Scientist: The target is the bacterial ribosomal protein S18 acetylase RimI: MAKASLMNASPMKIRAARRDDLRALLALYADDGFGRTREAATSGADYERAFHAIAADANHLPIVGKVDVEIVATLLLSFLPGPSRSGAWRAQIEGKRVSAPLRGRGWGKQRRGWAITKARRRGCELVQLTSDRRRSAAHRFYEDVGFEATHHGFKTTLDIQ

The starting nanobody, numbered sequentially along its chain, is: QVQLQESGGGLVAAGGSLRLSCAASGNTFFIRFMGWYRQAPGKERELVASISTLGATNYADSVKGRFTISRDNAKNTVYLAMASLKPEDTAVYYCAALEGGGRSGSGLTEASWDYWGQGTQVTVSS

Folding the sequences together gives this model.
Amino acid sequence: MAKASLMNASPMKIRAARRDDLRALLALYADDGFGRTREAATSGADYERAFHAIAADANHLPIVGKVDVEIVATLLLSFLPGPSRSGAWRAQIEGKRVSAPLRGRGWGKQRRGWAITKARRRGCELVQLTSDRRRSAAHRFYEDVGFEATHHGFKTTLDIQ
Amino acid sequence: QVQLQESGGGLVAAGGSLRLSCAASGNTFFIRFMGWYRQAPGKERELVASISTLGATNYADSVKGRFTISRDNAKNTVYLAMASLKPEDTAVYYCAALEGGGRSGSGLTEASWDYWGQGTQVTVSS
């Protein structure tokens, strides 16, 4: 009975992020259970500067997922040109977050389906992402939706003065 | 598909004010930028102002301090408040909208915009 009621709850609607979403987006990024240390060290001014840069660039598409009036999820889809691969564009999924009570309820599938469809419509050859090696459930999810782990990711941290 | 409808153009005396509106309808959920271009007789179409859904604005130098772009997110409508109008502001004003991504670039060139309105005439008399 209660579970059937939850299955009938309003679906998540996806749209482009708006300025009024900023506070909710900052809360979603701050409530990151795994990458917390890096984002916890970032000041609100740093987040606002990043948002202003994203706000001015048409090749960074921040979206939100809403249930009723509440923003419960976000994703950034970035479009990258490439002179290699015959000049094909690619899209990169970044900054995805879902509020803690809603994790594991299939919202990730809906958001990634949107990202793949959007990238295809905008002429991208592929969609890519990276995931922390420790996130085994996320890796299974990405494989289930058609991603392949074909490359190693390498990062080096740079000092910020 | 997105359709754009301008309104609010007309004849106004120099020094006066006018407010243009542009309502977007259709599949508007992924519009990232809206803006206004204008084209005076014999001239190329030029950007007047743009605004993103995140609040980033851009203005042509010739209108800074006189024009203000704003957006009503609930109605998918953008406005251009024009004050201290001059005869050189006389033009057809076009609304434009941009989803972004891929070949669209940064959204500042005329070729980048995905949708265009029909235009509304603004005439400023001396």

Colleague: All structures and binding effects here are computed predictions rather than laboratory measurements.

Scientist: What does G105A, in the nanobody's CDR3, do in the first round?

Colleague: The modelled interaction gets much weaker. G105 only grazes the target's A58 and N59, and the mutant has no reliable pose, so the contacts don't explain the drop. The starting design remains the reference.

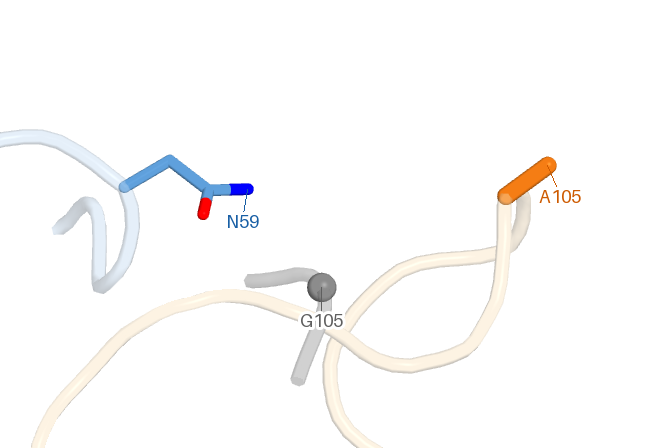
G105A laid onto the earlier pose near target N59, with the old side chain gray, the new one orange and target residues blue. Only one of the repeated predictions is pictured each time, with dashes for its possible hydrogen bonds; a bond that most other predictions lack is treated as absent in the text.

Scientist: What about A56L in CDR2 together with G100W in CDR3?

Colleague: That ranks far worse, with no dependable placement. In the reference, the binder's A56 rests against the target's helical A55 and A56, and G100's backbone hydrogen-bonds to target R122. Added bulk could crowd either spot.

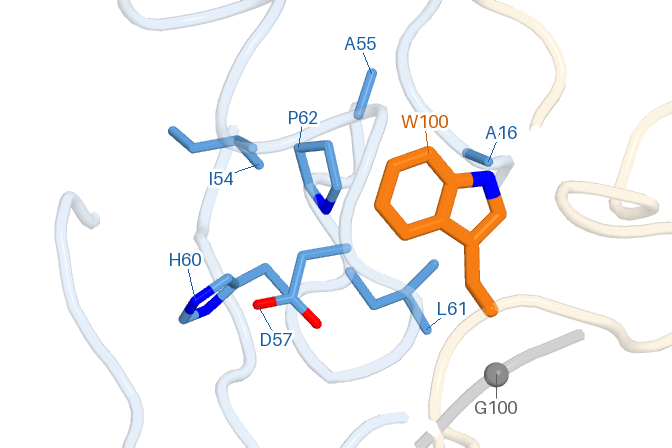
G100W, with target residues including I54, A55, D57 and L61.

Scientist: And R32Y, in CDR1?

Colleague: It is predicted to bind much more weakly. R32 packs against target A16, L61 and P62 and hydrogen-bonds to the backbone of I54, D57 and H60. Tyrosine cannot reproduce that spread of bonds, which may matter here, but its own contacts are unknown because the pose is uncertain.

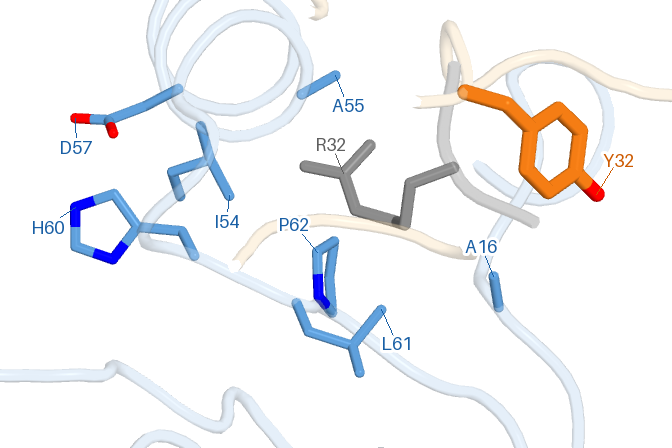
R32Y, with target A16, I54, D57, H60, L61 and P62.

Scientist: How does F30I fare, also in CDR1?

Colleague: It ranks worse and lacks a trustworthy pose. F30 lies against the target's strand residues I14, R15 and I63 and its helical W114. Isoleucine is still hydrophobic, but probably covers that patch less well than a flat ring.

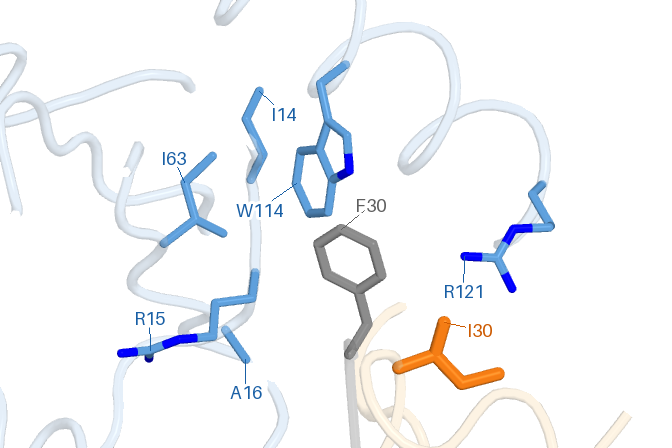
F30I, with target I14, R15, I63 and W114.

Scientist: Suppose F29D in CDR1 is combined with G105A.

Colleague: The modelled interaction gets stronger, and this becomes the reference. Like the phenylalanine, D29 packs against target R15 and makes a backbone-to-backbone hydrogen bond with A16. A105 just brushes target W89.

Since G105A alone ranks far worse, the comparison points to F29D, although it is never tried alone. A negative charge may suit the neighbouring R15, but no salt bridge appears.

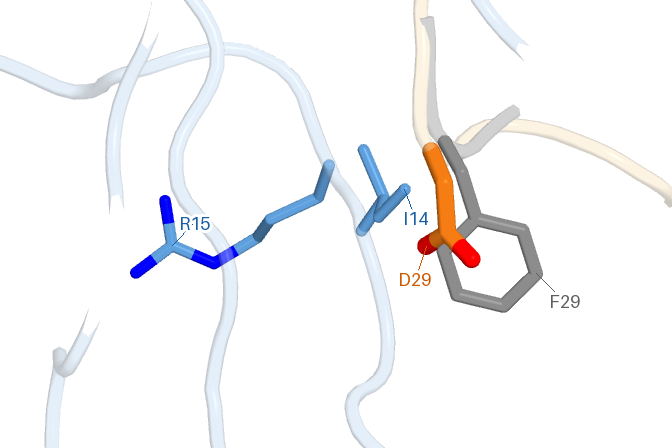
F29D, with target I14 and R15.

Scientist: With both carried forward, what do E99L and R103G do in CDR3?

Colleague: Predicted binding is much weaker, and no clear pose emerges. Leucine cannot keep E99's salt bridge to target K118. Glycine removes R103's like charge near target R122, but also its packing there. Either loss could be responsible.

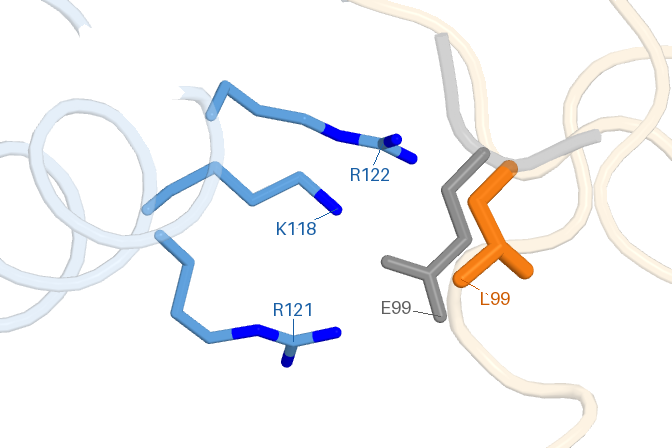
E99L, with target K118, R121 and R122.

Scientist: Next, G100I with S104T, in the same loop?

Colleague: The pair ranks far worse. I100 packs against the target's helical K118, R121 and R122, but without glycine's backbone bond to R122. T104 bonds to target N59 through its backbone, where serine only skims N59 and W89.

Elsewhere, binder F30 gains contact with K118, while F33 loses target D57 and G102 loses its bond to N59. The new contacts seem to come at the cost of the loop's original fit.

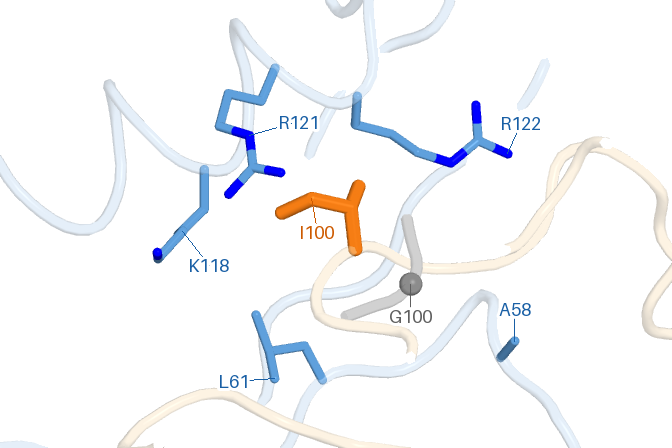
G100I, with target A58, L61, K118, R121 and R122.

Scientist: What happens with S52V in CDR2 plus G102L in CDR3?

Colleague: The modelled interaction weakens greatly, leaving the placement unresolved. S52 hydrogen-bonds to the backbone of target A55, and valine has no hydroxyl for that. Leucine might also disturb G102's backbone bond to N59. This round can't separate the two.

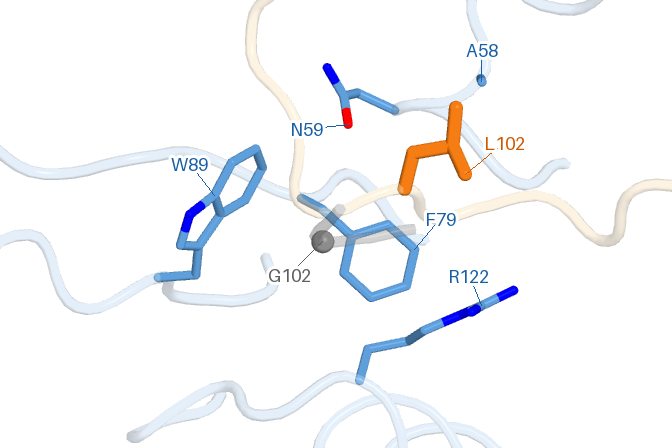
G102L, with target A58, N59, F79, W89 and R122.

Scientist: And E99A with G100E, moving the glutamate along by one?

Colleague: That design is predicted to bind far more weakly. A99 loses the K118 salt bridge and makes no lasting contact. E100 packs and forms salt bridges with target K118 and R121, but the backbone bond to R122 is gone.

So are G101's bond to target A58, G102's bond to N59 and F30's packing against I63. Charge pairing apparently cannot make up for those losses.

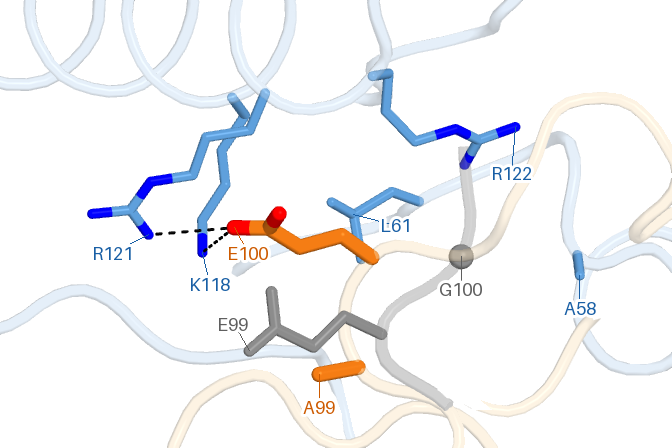
G100E and E99A, with target A58, L61, K118, R121 and R122.

Scientist: How about G102P and D114S, both in CDR3?

Colleague: They rank much worse. Proline, which has no backbone NH, packs against target F79, W89 and R122 in place of the bond to N59. S114 loses aspartate's salt bridge to R122 and finds no stable partner. Both mutations give up a polar contact, so either may contribute.

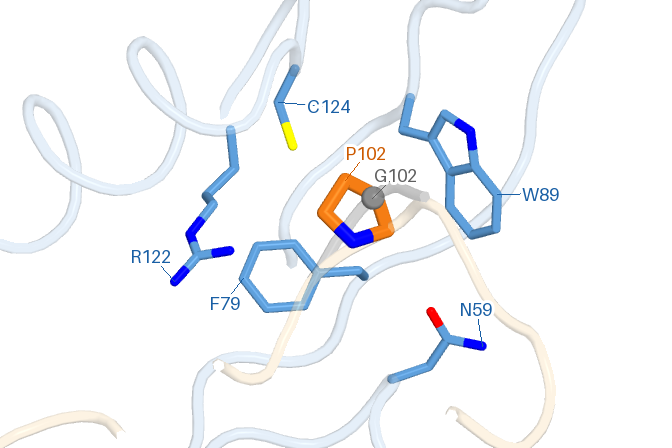
G102P, with target N59, F79, W89 and R122.

Scientist: What of E99V paired with G100P?

Colleague: The modelled interaction is far weaker, without a credible pose. Valine cannot form the salt bridge to K118, and proline restricts the backbone where G100 bonds to R122. Both are plausible causes.

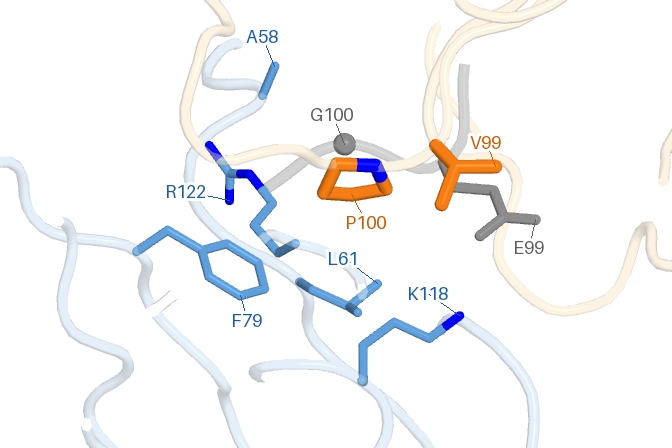
G100P and E99V, with target A58, L61, K118 and R122.

Scientist: And R103S by itself?

Colleague: It ranks far worse. Serine only just reaches target W89, whereas arginine packs against R122. That packing, or arginine's role in shaping the loop, seems to outweigh any repulsion between the positive charges.

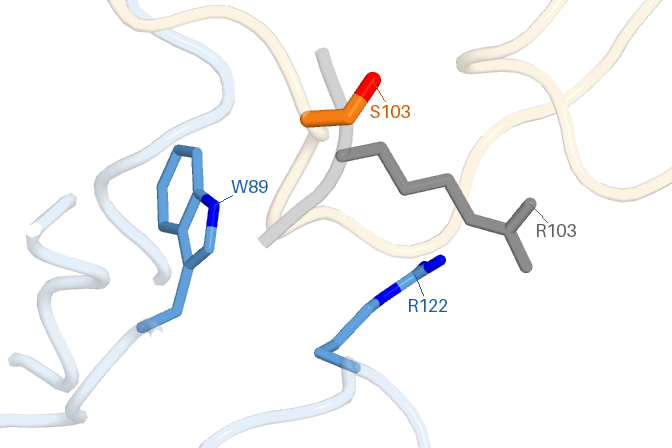
R103S, with target W89 and R122.

Scientist: What does G102F do alone?

Colleague: Predicted binding gets much weaker. F102 keeps the backbone bond to N59 and adds packing against target W89, so the contacts don't account for it. With the leucine and proline designs also ranking far worse, the loop may need a backbone shape that glycine adopts most easily.

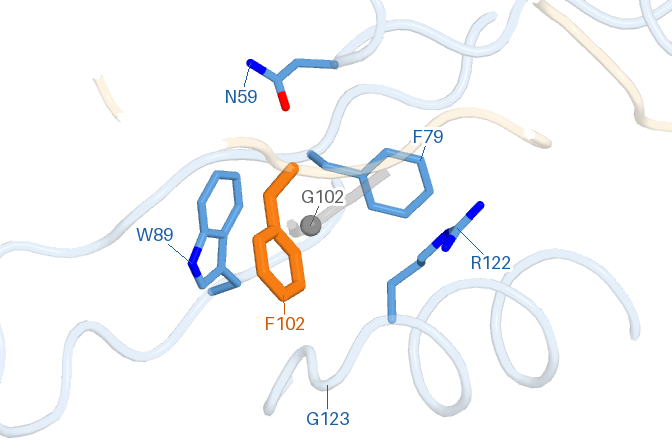
G102F, with target N59, F79, W89 and R122.

Scientist: Then G100T with A105R?

Colleague: This pair ranks much worse and has no settled pose. Threonine adds a branched side chain where G100 bonds to R122, and arginine adds bulk and charge where A105 brushes W89. Every design replacing G100 fares poorly, though each carries a second mutation.

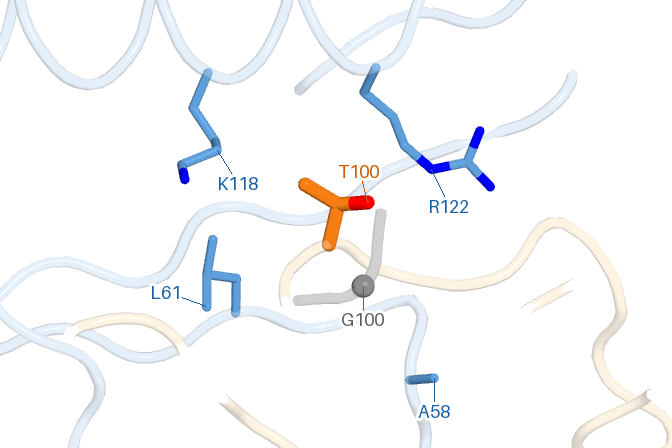
G100T, with target A58, L61, K118 and R122.

Scientist: How do E99D and R103H work out?

Colleague: The design is predicted to bind more weakly. D99 keeps the K118 salt bridge and adds one to R122. H103 hydrogen-bonds to R122 and, through its backbone, to N59, but lacks arginine's packing against R122. That loss would fit the R103S result, although the shorter acid could also contribute.

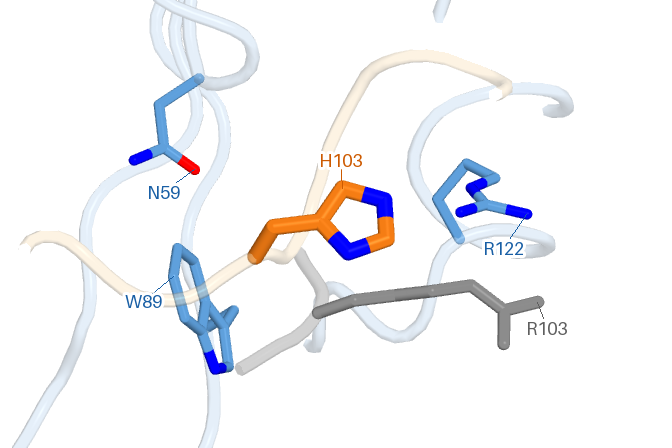
R103H, with target N59, W89 and R122.

Scientist: What about R32Y on the current reference, which carries F29D and G105A?

Colleague: The modelled interaction gets stronger, making this the new reference. Y32 keeps the packing against target A16, L61 and P62, and hydrogen-bonds to the backbone of P62 instead of I54, D57 and H60. Binder L54 gains packing against P62 and E99 gains a backbone bond to K118, while T53 loses its packing against target R18.

The ring plausibly suits this nonpolar patch. Yet the same mutation ranks far worse in the starting design, so its value appears to depend on the other mutations, for reasons the contacts don't reveal.

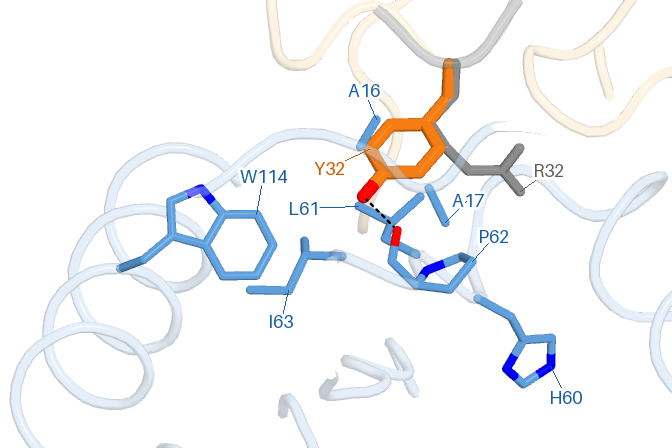
R32Y, with target A16, H60, L61, P62 and I63.

Scientist: Which design is best overall?

Colleague: The one with F29D, R32Y and G105A, which ranks far better than the start and has a confidently predicted interface: QVQLQESGGGLVAAGGSLRLSCAASGNTDFIYFMGWYRQAPGKERELVASISTLGATNYADSVKGRFTISRDNAKNTVYLAMASLKPEDTAVYYCAALEGGGRSASGLTEASWDYWGQGTQVTVSS

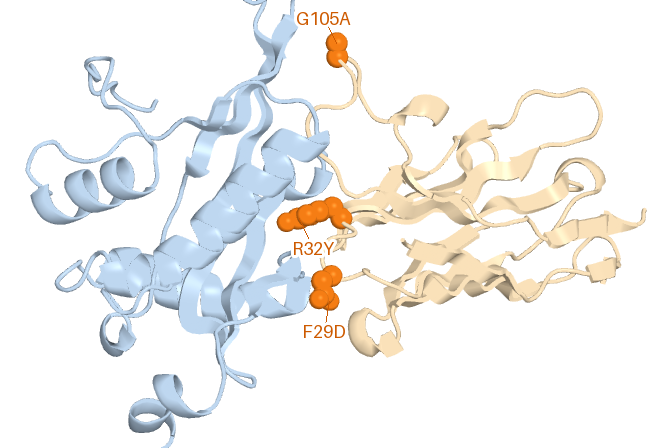
The final complex, with the target pale blue, the binder pale orange and side chains that differ from the start as orange spheres.

Scientist: So what does this target want from a binder?

Colleague: In CDR1, the predictions favor aspartate at 29 beside target R15, and phenylalanine over isoleucine at 30 against I14, I63 and W114. Tyrosine suits 32, against A16, L61 and P62, but is favored only alongside D29 and A105. Binder F33 covers target A56 to A58.

In CDR2, the best model keeps S52's hydroxyl bonded to target A55, T53 bonded to the backbone of A17 and R19, and L54 and a small A56 packed against the helix around A55.

In CDR3, the predictions favor the acids E99 and D114 facing the basic helix that carries K118, R121 and R122, with R103 packed against R122. They also favor glycines from 100 to 102, whose backbone bonds to target A58, N59 and R122. They argue against filling that glycine stretch, removing the acids or shortening R103, even when the replacement makes new contacts.